# Mutating a minibinder against a WD domain protein

The target is the WD domain-containing, G-beta repeat-containing protein from Candidatus Kentron sp. DK.

Target sequence: MANGQEIRTFQGYFDWVYSVAFAPDGRTALSGSRDKTLTLWDVASGEEIQTLRGHSNFVVSVAFSPDGQRAASGDVDGMMILWGEE

Starting binder sequence: SLARRIRRLRREIEAALSRVEGFRIPPEDREARRELVRLVRRQAREVEDAEKLAAILSLVRTLKAAERAHGGEAAGAAVRLMLRIFRRRAQ

Predicted complex (target, then binder):
């Protein structure tokens, strides 16, 4: 009940470097996570649409292409992944 | 220097948060905005790691981009999502 660790909880969360990008149309967003995945979010509902797996380490950067059809991500080892059909 | 970079990042975070406070968003999203801004301000004061401060700044700037591109309703939704993302591991 008494969560006297509220500050610690949020500080621990920030120790995991997250990157968030909004798609150009504003309908979806991507986040990069310490668990080595990206999450695709529906912005209006706040629901997770999809988990993108492929990185072997913490995902620290995410970005959408200008047309929103592609995305890129990078992890702490410098691995880059392009996401999307082309 | 490192100290100068940290001061600059804190100033930039505060400027970005002040802009978020000025978004015209739906009434139902205002509490989420208040909580998000409060949490980020506290983190910006307490964090002395320039890389973490840069990450915080980057996150706040995505809200500005959403508001500029898609207006206040989208900005409100983006604020709610960002708060949910900040809290994902707190549960």
């Amino acid at each position: 009940m008494a969560n006297g660790q509220e500050i610690r909880t949020f500080q621990g969360y920030f120790d995991w470097v997250y990157s968030v990008a909004f798609a150009p149309d504003g309908r979806t967003a991507l986040s990069g996570s310490r668990d080595k995945t990206l999450t695709l979010w529906d912005v209006a509902s706040g629901e997770e649409i999809q988990t993108l797996r492929g990185h072997s380490n913490f995902v620290v950067s995410v970005a959408f292409s200008p047309d929103g059809q592609r995305a890129a991500s990078g992890d702490v080892d410098g691995m880059m992944i392009l996401w999307g059909e082309e | 220097s490192l100290a100068r970079r940290i001061r600059r990042l804190r100033r930039e975070i505060e400027a970005a948060l002040s802009r978020v406070e000025g978004f015209r968003i739906p009434p139902e999203d205002r509490e989420a905005r208040r909580e998000l801004v409060r949490l980020v301000r506290r983190q910006a004061r307490e964090v002395e790691d320039a890389e973490k401060l840069a990450a915080i700044l980057s996150l706040v700037r995505t809200l500005k981009a959403a508001e500029r591109a898609h207006g206040g309703e989208a900005a409100g939704a983006a604020v709610r999502l960002m708060l949910r993302i900040f809290r994902r591991r707190a549960q």

All structures and outcomes here are computed predictions, and real binding may differ.

## Step 1: K52H

K52H, in the binder's helix 3, is predicted to be deleterious. Lys52 forms a salt bridge with the target's Asp15, whereas the histidine variant cannot be placed reliably on the target. A shorter, mostly uncharged side chain probably fails to replace that pairing. The starting design remains the parent sequence, the best so far and the base for the next mutation.

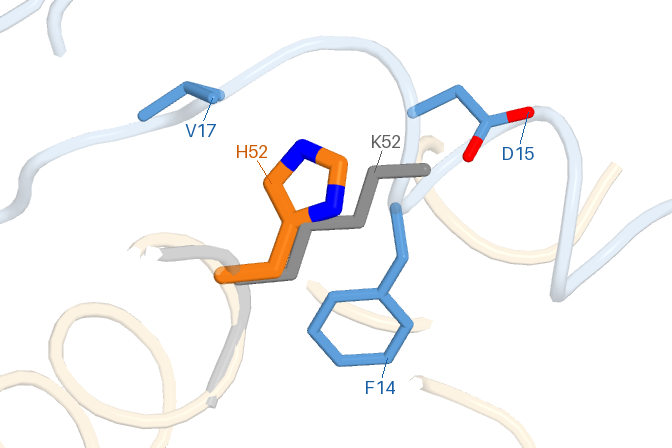
K52H overlaid on the parent's pose, with the old side chain in gray, the new one in orange, and target residues Phe14, Asp15 and Val17 in blue. Dashes in these pictures mark polar contacts in a single prediction; the text counts only contacts that most of the models share.

## Step 2: L59N

L59N, also in helix 3, is expected to enhance affinity. Leu59 rests against the target's strand residues Ser19 and Val20. Asparagine keeps both contacts and adds a hydrogen bond to the Val20 backbone. The binder shifts, and its Phe86 leaves the target's Tyr13. An amide can satisfy exposed backbone groups as leucine cannot, which plausibly outweighs that loss. L59N enters the parent sequence.

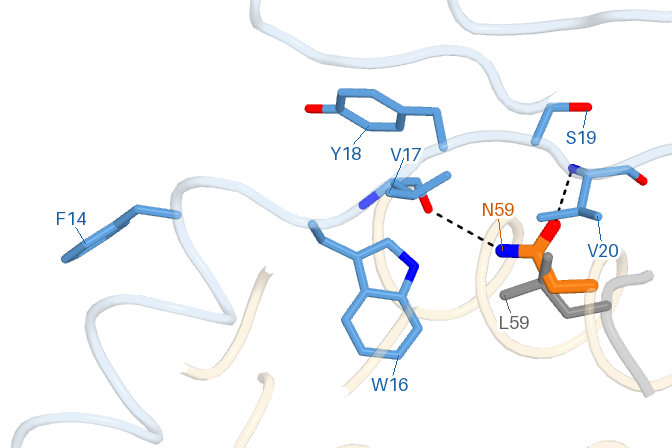
L59N beside the target's Tyr18, Ser19 and Val20.

## Step 3: M82R

In helix 4, M82R is predicted to be strongly deleterious. Met82 lies against the target's Val20 and Phe22, and with arginine no dependable binding arrangement emerges. The likely cost is burying a charge on a hydrophobic patch. Methionine stays.

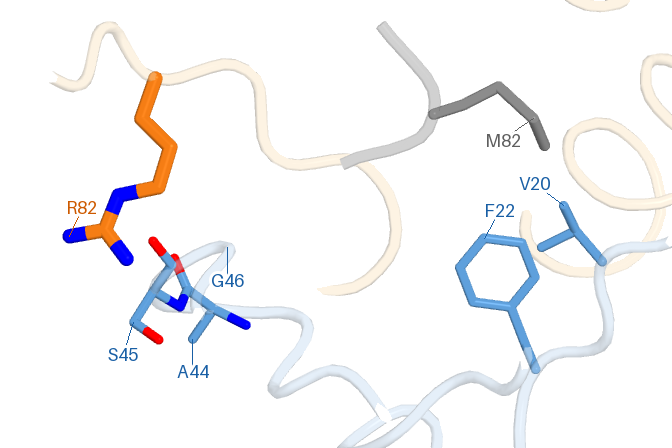
M82R superimposed on the parent's pose, near target residues Val20 and Phe22.

## Step 4: A77M

Reduced affinity is expected from A77M, in helix 4. Ala77 only grazes the target's Val43, so a longer side chain might seem to offer more contact. Instead, the binder's placement becomes uncertain, perhaps because there is little room here. Alanine is kept.

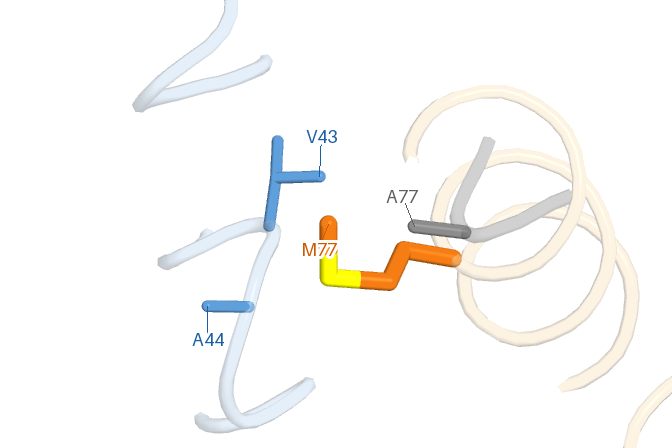
A77M with the target's Val43 and Ala44.

## Step 5: R84Y

The helix 4 mutation R84Y is expected to reduce affinity sharply. Arg84 donates a hydrogen bond to the backbone of the target's Gly46, while the tyrosine variant has no trustworthy pose. A rigid ring probably cannot reproduce the reach and bonding geometry of arginine. The mutation is dropped.

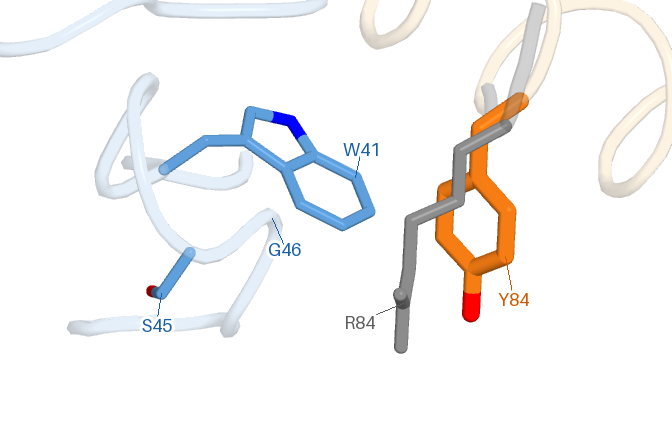
R84Y near target residues Trp41, Ser45 and Gly46.

## Step 6: R88H

R88H, in the loop after helix 4, is predicted to be neutral. Arg88 leans on the target's Trp41 and forms a salt bridge with its Glu48. Histidine retains just a light touch on Glu48, and the pose shifts. The contacts do not explain why these losses cost so little. With no gain, the parent sequence keeps arginine.

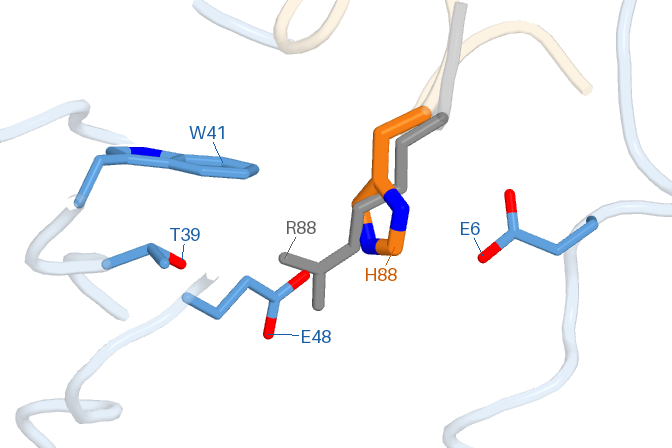
R88H with the target's Glu6, Thr39, Trp41 and Glu48.

## Step 7: A77L

Back in helix 4, A77L is predicted to be deleterious. Leucine trades alanine's faint contact with the target's Val43 for packing against neighbouring Ala44, while the binder's Leu63 loses the target's Phe22. Together with A77M, this suggests that bulk at position 77 disturbs the fit of the surrounding helices. Ala77 stays.

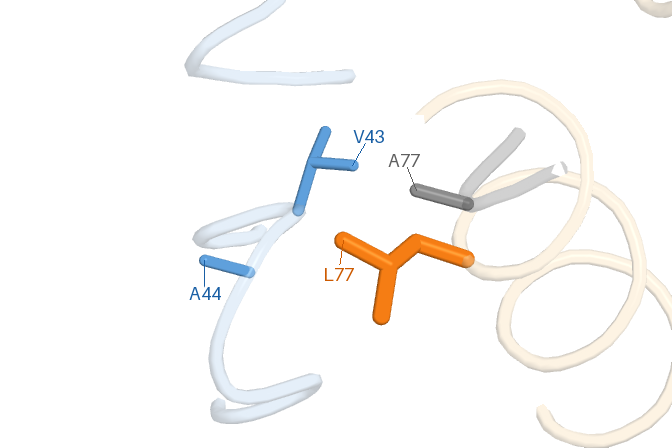
A77L beside target residues Val43 and Ala44.

## Step 8: L81Q

A large reduction in affinity is expected for L81Q, in helix 4. Leu81 sits against the target's Trp41 and Val43, and the glutamine variant cannot be positioned with confidence. Glutamine is similar in size, so its polarity is the probable problem on this nonpolar surface. The parent sequence is unchanged.

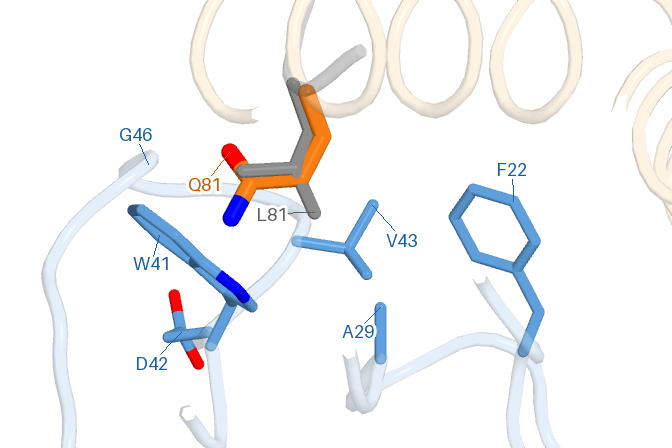
L81Q among the target's Phe22, Ala29, Trp41 and Val43.

## Step 9: L81Y

L81Y, at the same position, is predicted to be strongly deleterious. Leucine's fit against the target's Trp41 and Val43 again gives way to an unreliable pose. Tyrosine offers plenty of nonpolar surface, but it is larger, flat and tipped with a hydroxyl. The two mutations imply that both shape and hydrophobicity matter here, and Leu81 is retained.

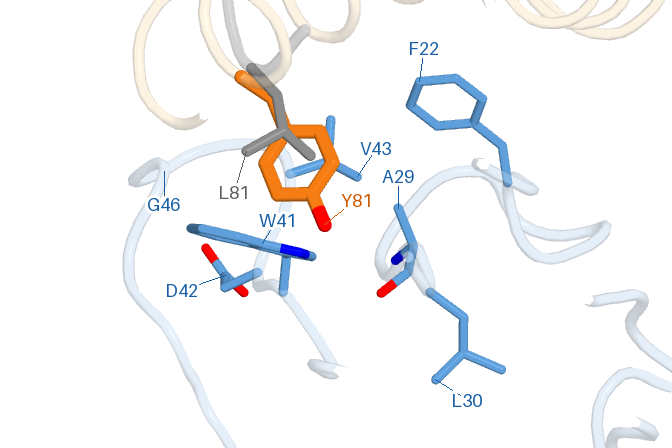
L81Y overlaid on the parent's pose, with target residues Phe22, Trp41 and Val43.

## Step 10: Q43L

Q43L, in helix 2, is expected to reduce affinity. Gln43 only brushes the target's Tyr13 and Trp16, whereas leucine settles against both and against Phe14. The binder moves, bringing its Val40 onto Trp16 but taking its Leu63 off the target's Phe22. Better local packing may therefore come at the expense of the fit elsewhere. Glutamine is kept.

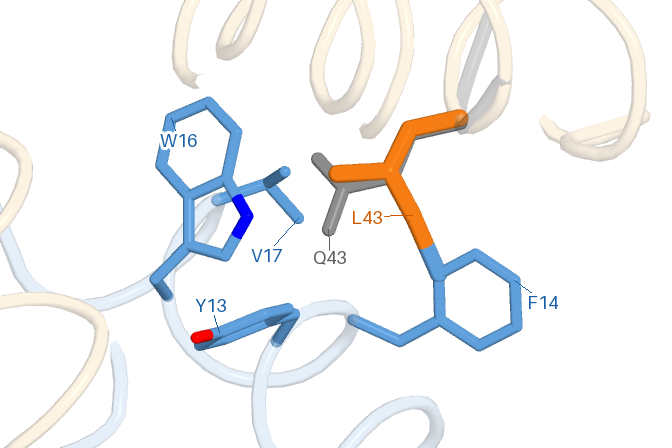
Q43L with the parent binder laid onto the new pose, near the target's Tyr13, Phe14 and Trp16.

## Step 11: R89K

The prediction for R89K, in the binder's terminal loop, is neutral. Arg89 hydrogen bonds to the backbone of the target's Trp16 and lies against Trp16 and Val17. Lysine preserves the charge but makes no persistent contact, which suggests that these interactions contribute little. The mutation is not carried forward.

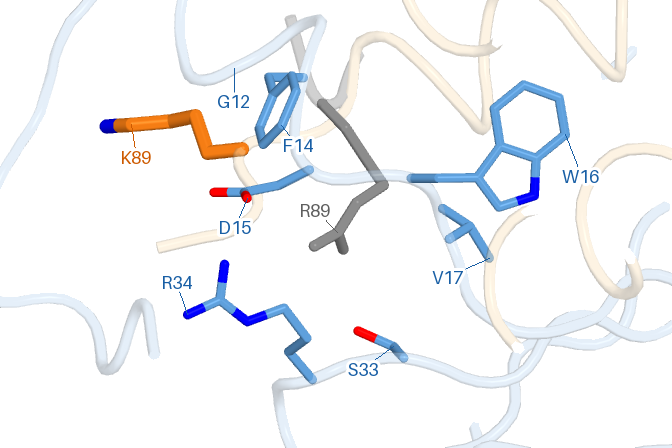
R89K with target residues including Asp15, Trp16 and Val17.

## Step 12: A66Y

A66Y, in helix 3, is expected to enhance affinity greatly. Ala66 has no lasting contact with the target. Tyrosine reaches the target's Phe22 and Gly26 and hydrogen bonds to the Gly26 backbone, with a shift in pose. It appears to fill unused space, its ring covering nonpolar surface while its hydroxyl finds a polar partner. A66Y joins L59N in the parent sequence.

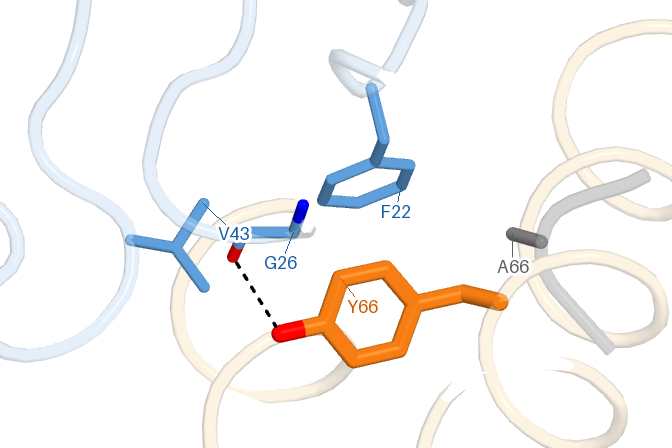
A66Y beside the target's Phe22, Gly26 and Val43.

## Step 13: K52E

Reversing a charge in helix 3 with K52E is predicted to be neutral. In the current parent sequence, Lys52 rests on the target's Tyr13 and Trp16 and no longer pairs with Asp15. Glutamate skims target residues Gly12, Tyr13, Phe14 and Val17. The contrast with K52H may reflect context, since there is now no salt bridge to lose. Lysine remains.

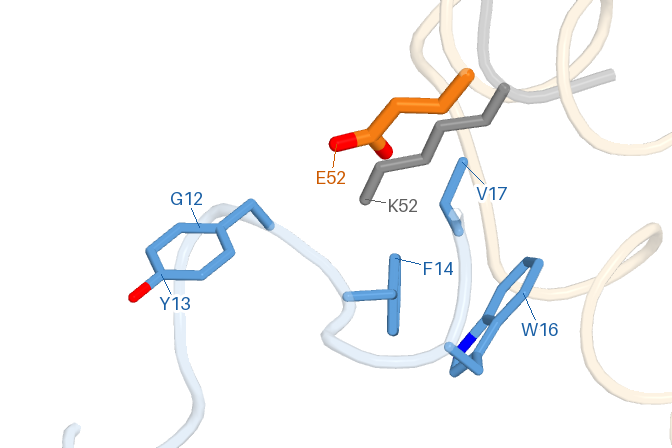
K52E near target residues Gly12, Tyr13, Phe14, Trp16 and Val17.

## Step 14: R89H

R89H, in the terminal loop, is expected to leave affinity about the same. Arg89 by now makes only glancing contact with the target's Trp16 and Tyr18. Histidine nestles against Tyr18 and Ser33, and the binder's Gln43 gains contact with the target's Phe14. As with R89K, the position seems to matter little, and arginine is kept.

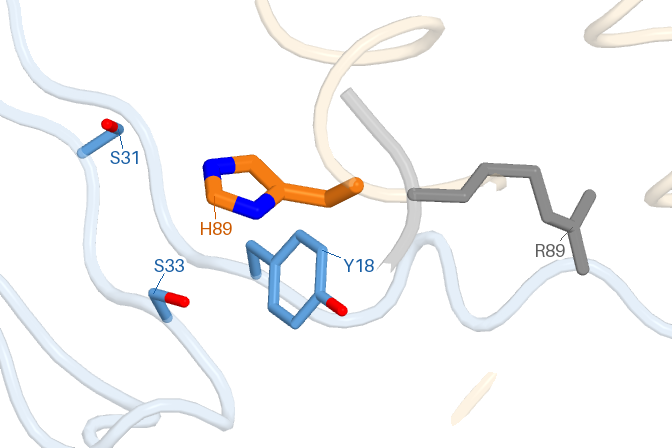
R89H with the parent binder laid onto the new pose, beside the target's Tyr18, Ser31 and Ser33.

## Step 15: A90Y

One residue further along the loop, A90Y is predicted to be neutral. Ala90 touches the target's Arg34, while tyrosine lightly meets its Tyr13 and Tyr18. The binder's Ala55 also picks up the target's Val17. So close to the chain end, a large ring can probably be accommodated without anchoring anything. The parent sequence stands.

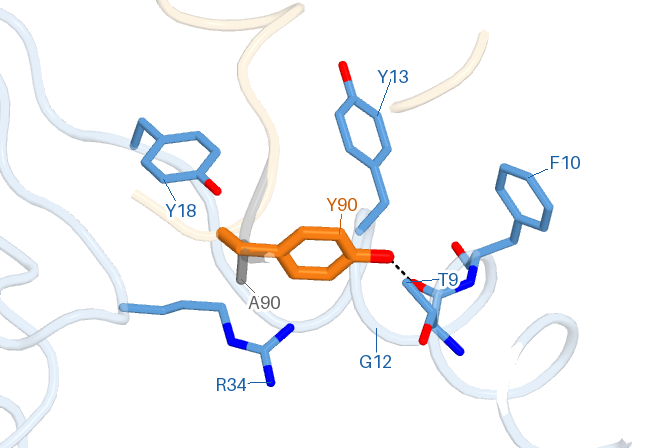
A90Y with the parent binder superimposed on the new pose, near target residues Tyr13, Tyr18 and Arg34.

## Step 16: I85E

I85E, in helix 4, is predicted to be strongly deleterious. Ile85 contacts the target's Val20, Ser31 and Trp41. Glutamate keeps the first two and hydrogen bonds to Ser31, but loses Trp41.

As the pose shifts, the binder's Arg88 leaves the target's Trp41 and Glu48 for hydrogen bonds to Ser33 and the Gly32 backbone. The binder's Asn59 also loses its bond to the target's Val20 backbone. The new polar contacts apparently cannot repay these losses and the cost of placing a carboxylate against nonpolar surface. Isoleucine stays.

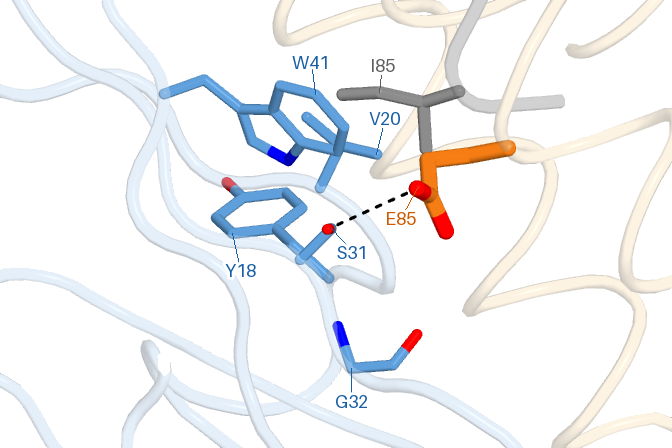
I85E among the target's Val20, Ser31, Gly32 and Trp41.

## Step 17: A78I

Affinity is expected to fall steeply with A78I, in helix 4. Ala78 sits against the target's Phe22. Isoleucine keeps that contact and adds nearby Val43, and the binder's Arg89 gains a hydrogen bond to the target's Ser33. These contacts do not explain the result, although a branched side chain may crowd a site that fits a methyl group. Alanine is retained.

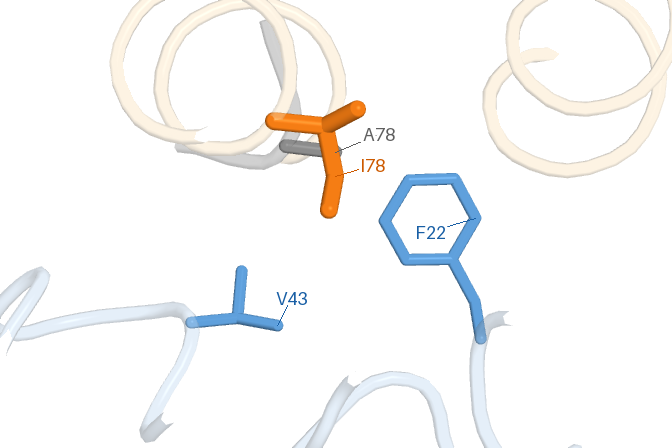
A78I beside target residues Phe22 and Val43.

## The final design: L59N/A66Y

The best design is L59N/A66Y, a combination predicted to be strongly beneficial relative to the start, with a confidently modelled interface.

Final binder sequence: SLARRIRRLRREIEAALSRVEGFRIPPEDREARRELVRLVRRQAREVEDAEKLAAILSNVRTLKAYERAHGGEAAGAAVRLMLRIFRRRAQ

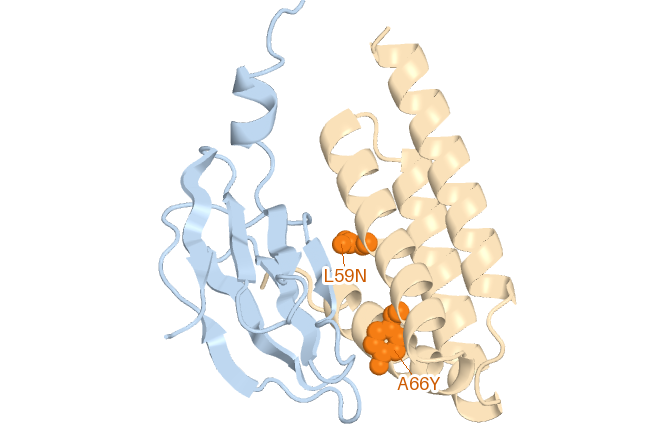
The final complex, with the target in pale blue, the binder in pale orange and the L59N/A66Y side chains as orange spheres.

## What this target wants from a binder

The predictions favor a hydrophobic core, presented by binder helices 3 and 4, over the target's Val20, Phe22, Trp41 and Val43. The binder's Leu81, Met82 and Ile85 carry this core and are best kept nonpolar and medium-sized, since every polar, charged or aromatic replacement tried is strongly disfavored. Binder positions 77 and 78 favor alanine over the larger hydrophobic residues tried. The binder's Thr62 and Leu63 also cover the target's Phe22, though neither is tested by mutation.

Around the core, the predictions favor side chains that hydrogen bond to the target's backbone: asparagine at binder position 59 for Tyr18 and Val20, tyrosine at 66 for Gly26, and arginine at 84 for Gly46. The binder's His70 makes a similar, untested bond to the target's Pro24.

Binder positions 88 to 90 tolerate the mutations tried without benefiting, and position 52 accepts glutamate in the final background, although histidine is disfavored in the starting one. The changes to avoid are charge in the core, bulk where alanine already fits, and added packing, as at binder position 43, that comes with lost contact at the target's Phe22.